Scientist: A tryptophan just ahead of the active-site cysteines marks the site on our target, thioredoxin from Roseiconus lacunae. The binder is a nanobody, numbered sequentially along its chain.

The target sequence is: MKEIGESDFQSVVLDSEGVVLVDFWATWCGPCQRQGPVIDELSTEMGKQFVFAKVDIDQHPNLAYEYGIEALPTLMVFKGGKAVEQLVGMHDADQLRKSLESAAAE

The starting nanobody is: EVQLVESGGGLVQPGGSLRLSCTASGMTISGNVAGWYRQAPGNQRELAATILDDGRLIYADSVKGRFTISRDKNTVYLQMNSLKPEDTAVYYCHLVDVSSTIAYINYWGQGTQVTVSS

Predicted starting complex, target first:
Amino acid sequence: MKEIGESDFQSVVLDSEGVVLVDFWATWCGPCQRQGPVIDELSTEMGKQFVFAKVDIDQHPNLAYEYGIEALPTLMVFKGGKAVEQLVGMHDADQLRKSLESAAAE
Amino acid sequence: EVQLVESGGGLVQPGGSLRLSCTASGMTISGNVAGWYRQAPGNQRELAATILDDGRLIYADSVKGRFTISRDKNTVYLQMNSLKPEDTAVYYCHLVDVSSTIAYINYWGQGTQVTVSS
């Protein structure tokens, strides 16, 4: 899973024509630490189809503010540079797979 | 409903001191995560200091040795010493409720202005 921030959010997420999953997280967040491995495993399965990235909100709080992140973790699905779904809290691989496939079919 | 009230900002000369306070209602600060972020004019919001739920402290390199974060049951404090013009910013209180095992809920204050100018 690619770690991104202010300098590459535009090119990795907003300029993408495909589907991107962004994990907004913090190192001290227990649920976030459990969410990460789930997404890493999913990225191995689906990484040729979809982009998987994470944003550390301590290092990049402005991104968290701009996207209205009020809970950790928050997973956002982007398609063609637009946020199409916001998933608040931990989600398992089946839930994430469904959200990614739905965004791709739109 | 969780509400945050920040106070203690103002105008101060370089080398001066200020103490910020953020009082929470609807949740306790002890046992949760609390901190201060700041945003200077034309800049992005950045971390200044955080106290974690287990008491560990995190400071930005730019404030280390000059700022001290502390807390009691319902209030988090930021003691700011040896203030510099580059510390001029709006300072935001940040609280995180860590009671859930699946999602930590974040709360932000409205901000308090700190201006360091001769």

Colleague: Every structure and binding outcome here is computed, not measured. That tryptophan, target W28, meets all three CDR loops, while CDR3 forms backbone hydrogen bonds with target E70, L72 and M90. Each step edits the incumbent, the best design so far, and its edits are kept only if they improve on it. Edited residues are always the binder's, and the partners they touch are the target's.

Scientist: In CDR3, A103 grazes P31, L72 and G89, and N106 lies against E70, bonding backbone to backbone. Do A103L and N106Q make a better binder?

Colleague: Yes, it is predicted to be better, and becomes the incumbent. L103 rests on G89. Q106 keeps the E70 contacts, reaches W28 and hydrogen-bonds to the I69 backbone. Longer side chains probably fill gaps, though neither edit can be credited alone.

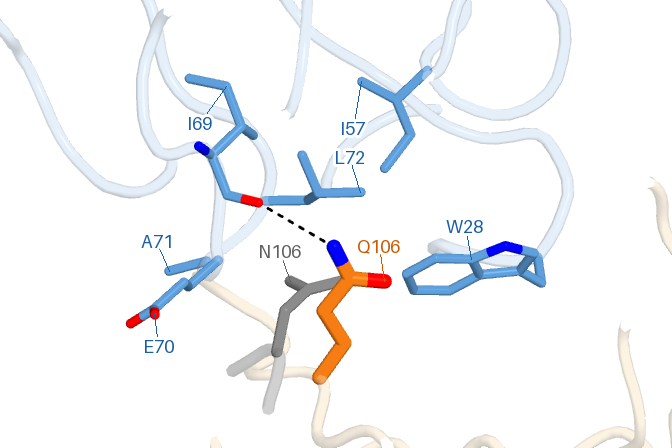
N106Q, with the old side chain gray, the new one orange, and target residues including W28, I69 and E70 blue. Each close-up shows one of several predicted models, with close polar atoms joined by dashes; a bond that most other predictions lack is treated as absent in the text.

Scientist: V33 in CDR1 brushes W28, and H94 in CDR3 leans on it. Y104 covers W28, C29, G30 and P31 and pairs backbones with L72. Do V33F, H94L and Y104V reduce affinity?

Colleague: Yes, predicted affinity drops. F33 meets W28, but L94 and binder L52 lose it, and V104 trades G30 for packing against L72. Poorer coverage of the tryptophan's loop may be responsible.

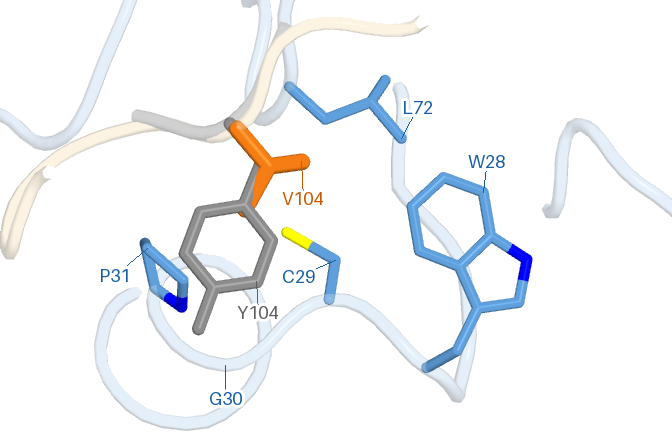
Y104V beside target W28, C29, G30, P31 and L72.

Scientist: V96 in CDR3 touches W28, L103 touches G89, and Y104 spans W28 to P31. Do V96T, L103M and Y104F hurt or help?

Colleague: They hurt badly in the prediction. T96 and M103 keep those partners, but F104 loses G30, and the binder's framework Y37 loses a hydrogen bond to W28. The missing hydroxyl at 104 may matter, though these shifts hardly explain so large a drop.

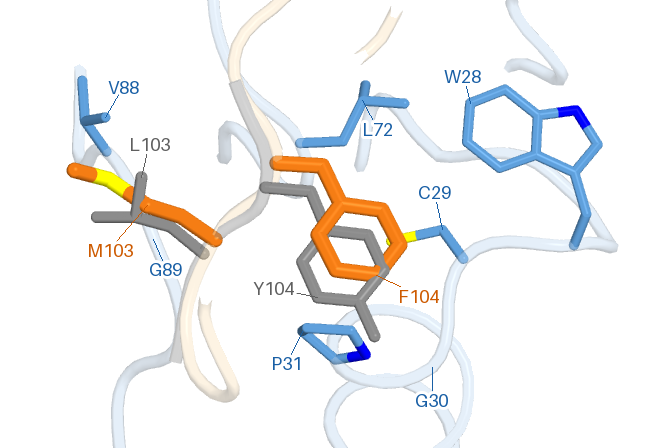
Y104F and L103M near target W28, G30, P31 and G89.

Scientist: I102 rests on M90 and bonds to its backbone, L103 meets G89, and Q106 meets W28, I69 and E70. What do I102T, L103G and Q106E do to binding?

Colleague: They severely impair predicted binding, leaving no reliable pose. Glycine may loosen the loop, and glutamate may be repelled by target E70.

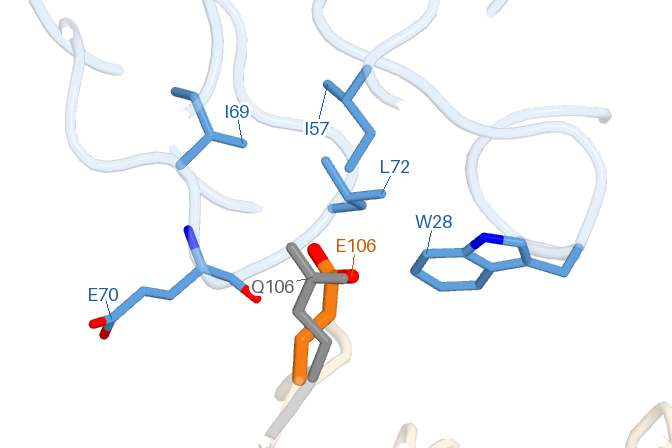
Q106E laid onto the incumbent's pose, near target W28, I69 and E70.

Scientist: V96S, L103I and Y104P replace residues touching W28, G89 and the W28 to P31 stretch, respectively. Is this a worse binder?

Colleague: Yes, it is expected to bind far worse, and its placement is uncertain. Proline lacks an amide hydrogen, which could break the backbone pairing with target L72.

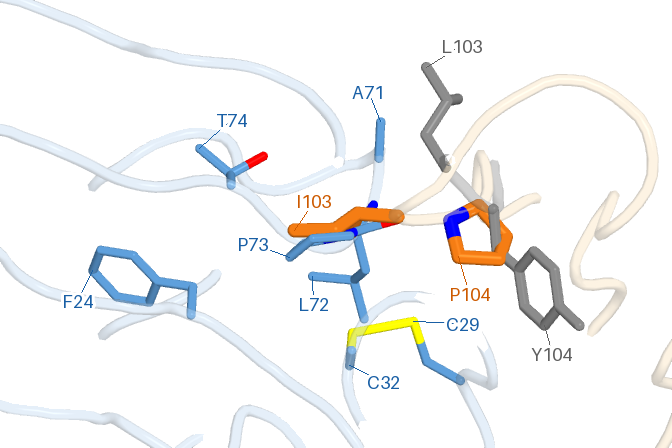
L103I and Y104P laid onto the incumbent's pose, near target C29, A71 and L72.

Scientist: The T101 backbone bonds to R34, I102 holds M90, and Q106 meets W28, I69 and E70. Characterise the outcome of T101P, I102Y and Q106F.

Colleague: Impaired binding, as modelled. P101 keeps its bond, while Y102 retains only the backbone link to M90. F106 gains I57 and L72 but gives up W28 and the I69 hydrogen bond. The added hydrophobic contact apparently fails to cover the losses.

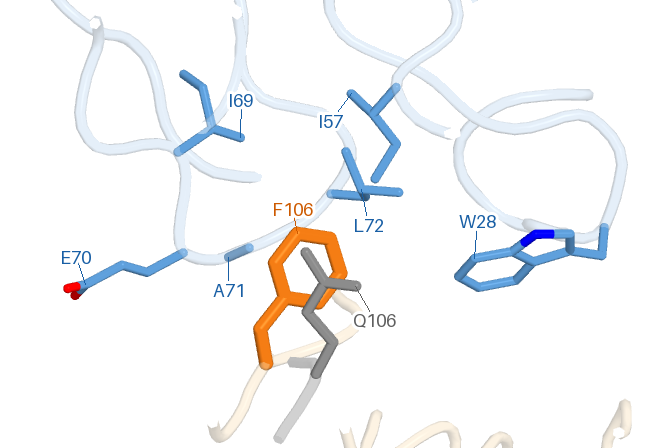
Q106F among target W28, I57, I69, E70 and L72.

Scientist: With V96 on W28 and I102 on M90, do V96F and I102Y give a better binder?

Colleague: No, a poorer one is predicted. F96 adds I57 and L72, but Y102 touches M90 without the backbone bond. The bulky ring at 102 may disturb that pairing.

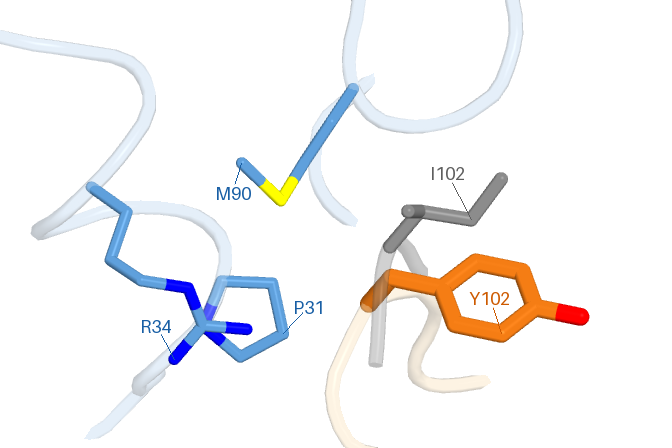
I102Y beside target P31, R34 and M90.

Scientist: I102 lies on M90, Y104 on W28 to P31, and Q106 on W28 and E70. Do I102V, Y104M and Q106L lower affinity?

Colleague: Yes, computed affinity falls sharply. V102 stops packing against M90, M104 loses G30, and L106 gains L72 but loses W28 and the I69 hydrogen bond. All three backbone pairings survive, suggesting that they need side-chain support.

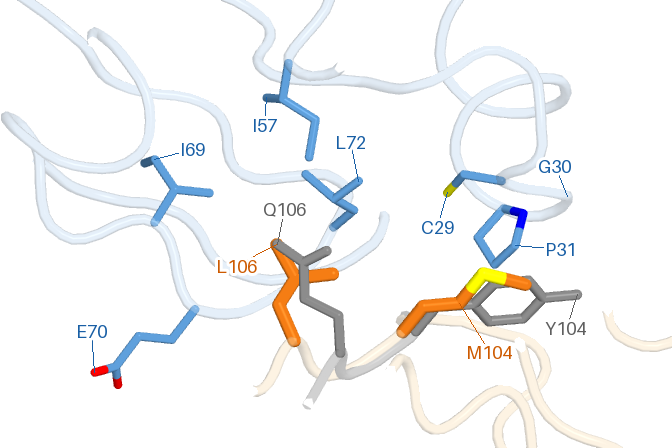
Y104M and Q106L near target G30, P31, I69, E70 and L72.

Scientist: T101 bonds to R34 through its backbone, and I105 only skims E70 and A71. Do T101R and I105V hurt or help?

Colleague: They are predicted to hurt greatly, and no dependable pose emerges. Arginine beside target R34 could bring charge repulsion, though I105V may contribute too.

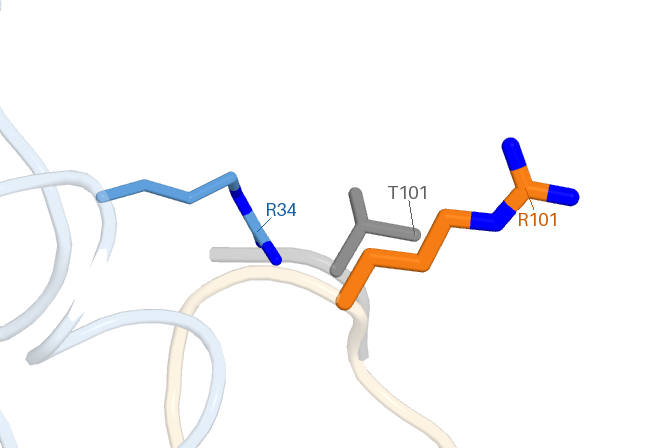
T101R laid onto the incumbent's pose, beside target R34.

Scientist: H94 and V96 both touch W28, and I102 holds M90. Explain what H94Y, V96L and I102F do.

Colleague: They strongly impair modelled binding, and the new contacts cannot be trusted. Three larger side chains may crowd the interface.

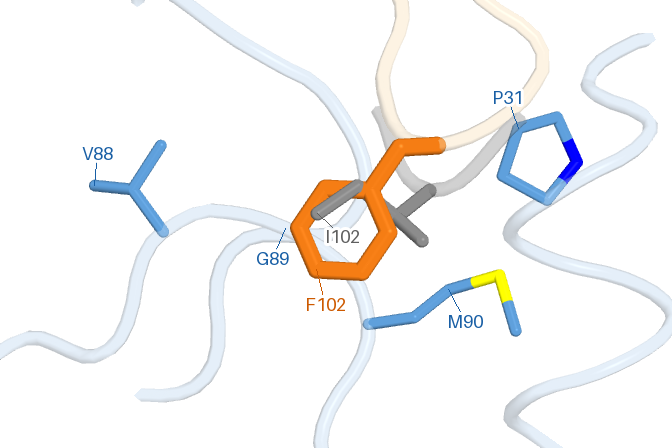
I102F near target P31, V88, G89 and M90.

Scientist: V96 and Q106 share W28, and Q106 also bonds to I69 and E70. Is the binder worse after V96L and Q106V?

Colleague: Yes, far worse by prediction, with no settled pose. A short, nonpolar valine probably cannot replace glutamine's reach, though leucine may also fit poorly.

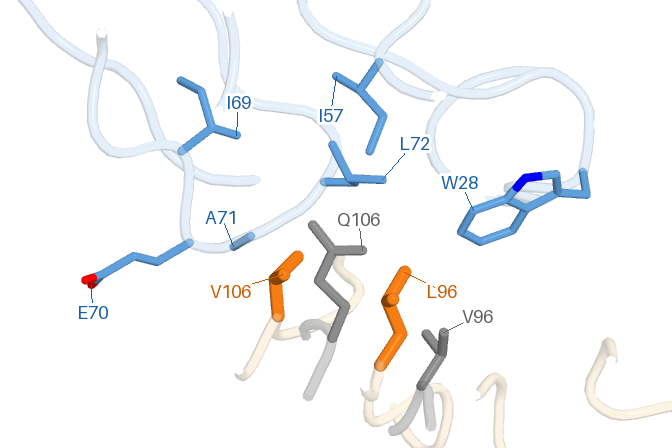
Q106V and V96L near target W28, I57, I69 and E70.

Scientist: I102 pairs backbones with M90, and Q106 with E70. How would you characterise I102P with Q106Y?

Colleague: Heavily impaired predicted binding, without a credible pose. Proline may remove a backbone donor needed opposite target M90, but tyrosine's share is unknown.

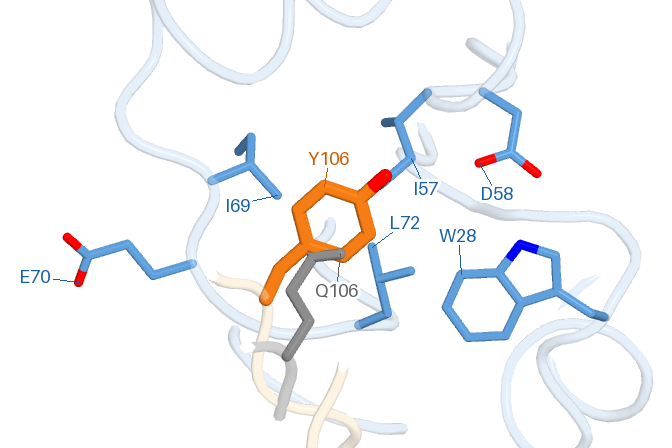
Q106Y among target W28, I57, D58, I69 and E70.

Scientist: V33 hardly reaches W28, whereas Q106 contacts W28, I69 and E70. Is the version with V33R and Q106W better?

Colleague: No, it is computed to be much poorer. R33 meets W28, and W106 spreads over I57 and I69 to L72. However, W106 and binder L52 no longer touch W28, and the I69 hydrogen bond goes. The extra bulk may displace more useful contacts.

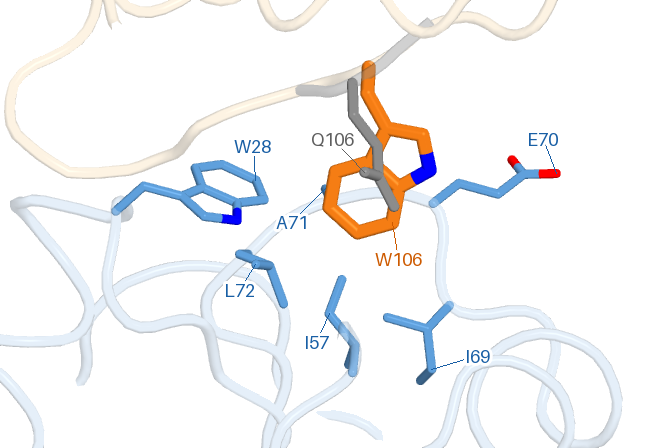
Q106W among target W28, I57, I69, E70, A71 and L72.

Scientist: H94 touches W28, I102 touches M90, and Y104 covers W28 to P31. Do H94V, I102N and Y104L reduce affinity?

Colleague: Yes, expected affinity falls steeply, and the binder cannot be placed reliably. Removing two rings near target W28 and putting a polar group against M90 plausibly weakens both patches.

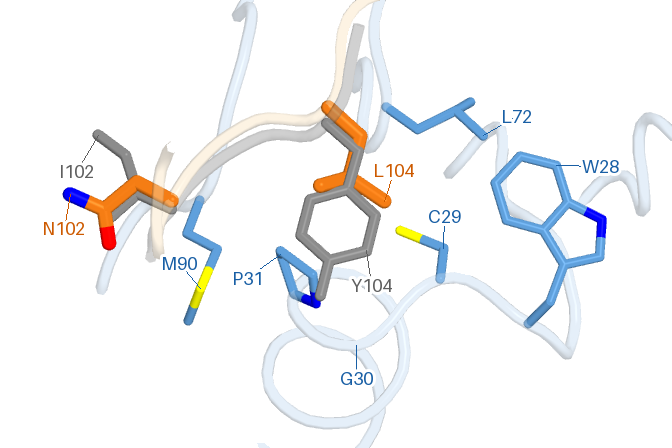
Y104L and I102N near target W28, G30, P31 and M90.

Scientist: L103 sits on G89, Y104 pairs with L72 while covering W28 to P31, and I105 brushes E70 and A71. Say whether L103Q, Y104F and I105P hurt or help.

Colleague: They hurt predicted binding severely, leaving the pose unresolved. Proline may distort the paired backbone, and the tyrosine hydroxyl is again absent.

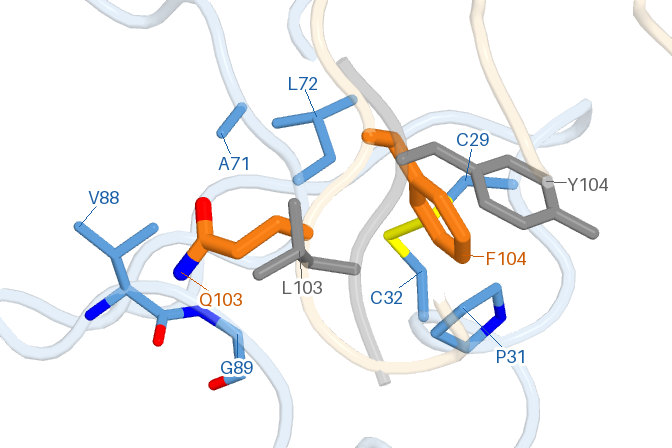
Y104F and L103Q laid onto the incumbent's pose, near target C29, P31, L72 and G89.

Scientist: L52 in CDR2 and V96 both rest against W28. What do L52F and V96W do to binding?

Colleague: They leave predicted binding about unchanged, so the incumbent stays. Both rings touch W28, and W96 adds I57, A71 and L72, but binder Y37 loses its hydrogen bonds to target W28 and D58. Gains and losses may cancel.

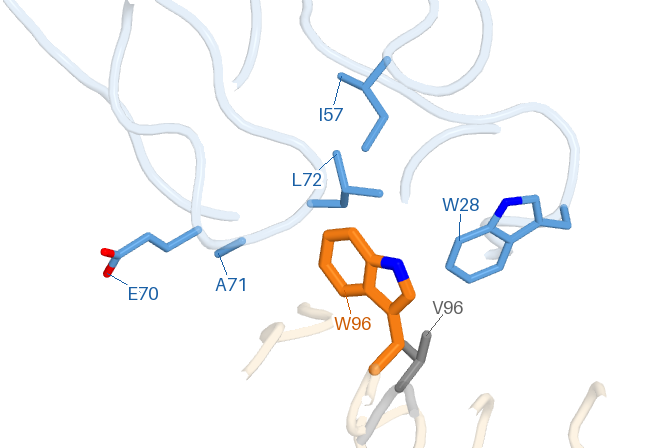
V96W beside target W28, I57, A71 and L72.

Scientist: V96 meets W28, and Y104 spans W28 to P31. Is the binder worse with V96F and Y104F?

Colleague: Yes, it is modelled as far worse. F96 adds I57 and L72, while F104 again loses G30. Every design with Y104F has fallen sharply, which implicates the hydroxyl, although that edit never appears alone.

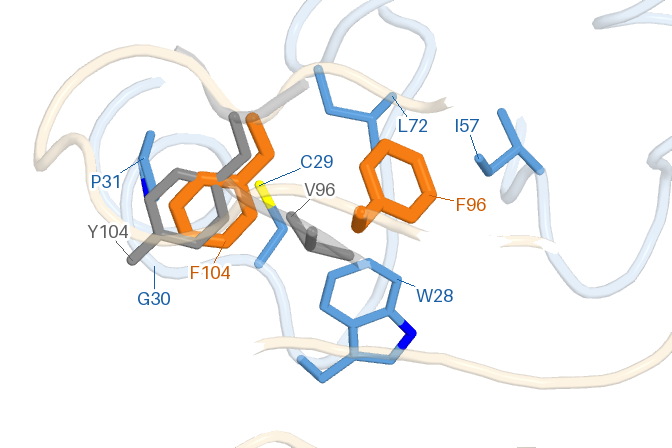
Y104F and V96F near target W28, G30, I57 and L72.

Scientist: V98 in CDR3 has no lasting target contact, the T101 backbone bonds to R34, and I105 grazes E70 and A71. Characterise the outcome of V98T, T101P and I105R.

Colleague: Improved binding is predicted, making this the incumbent. T98 still has no steady partner, and P101 keeps the R34 bond, presumably through its carbonyl. R105 settles against A71, and binder L103 gains target A71 and V88. Proline may stiffen the loop, and arginine may suit the nearby acidic E70, though no salt bridge appears. The edits' contributions cannot be separated.

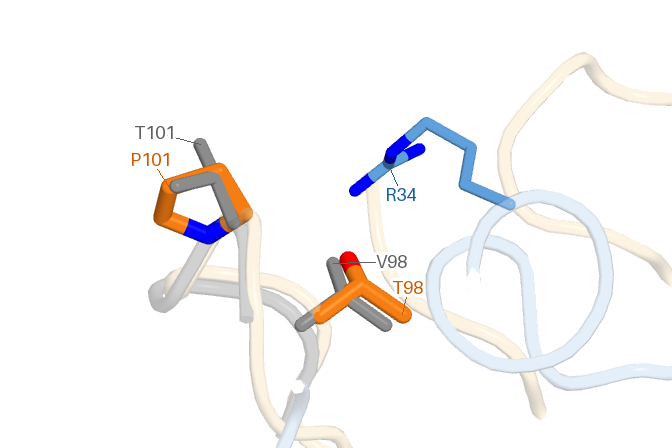
T101P and V98T with target R34.

Scientist: Which design is best overall?

Colleague: This incumbent, carrying V98T, T101P, A103L, I105R and N106Q. It is predicted to bind far better than the start, with moderate confidence in its interface.

Its sequence is: EVQLVESGGGLVQPGGSLRLSCTASGMTISGNVAGWYRQAPGNQRELAATILDDGRLIYADSVKGRFTISRDKNTVYLQMNSLKPEDTAVYYCHLVDTSSPILYRQYWGQGTQVTVSS

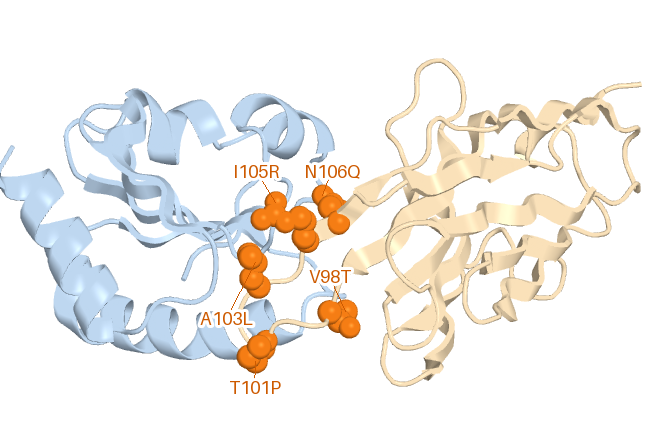
The final complex, with the target pale blue, the binder pale orange, and side chains that differ from the start as orange spheres.

Scientist: What does this target want from a binder?

Colleague: The predictions favor a CDR3 whose backbone at 102, 104 and 106 pairs with target M90, L72 and E70. The preferred side chains are hydrophobic isoleucine at 102 against M90, tyrosine at 104 across W28 to P31, and long, polar glutamine at 106 reaching W28. Between them, leucine at 103 covers target A71, V88 and G89, and arginine at 105 meets A71. Proline suits 101, where the backbone makes the contact.

Binder L52, H94 and V96 surround target W28, while framework Y37 and Q44 meet target D58 and P61. Larger rings at 52 and 96 can be tolerated, without predicted gain.

Because the edits come in groups, single-position lessons are inferences. Still, the predictions argue against replacing I102 or Y104, putting hydrophobic or acidic residues at 106, placing proline at 102, 104 or 105, and setting a positive charge beside target R34. They favor preserving the backbone pairing and the fit around W28 over simply adding bulk.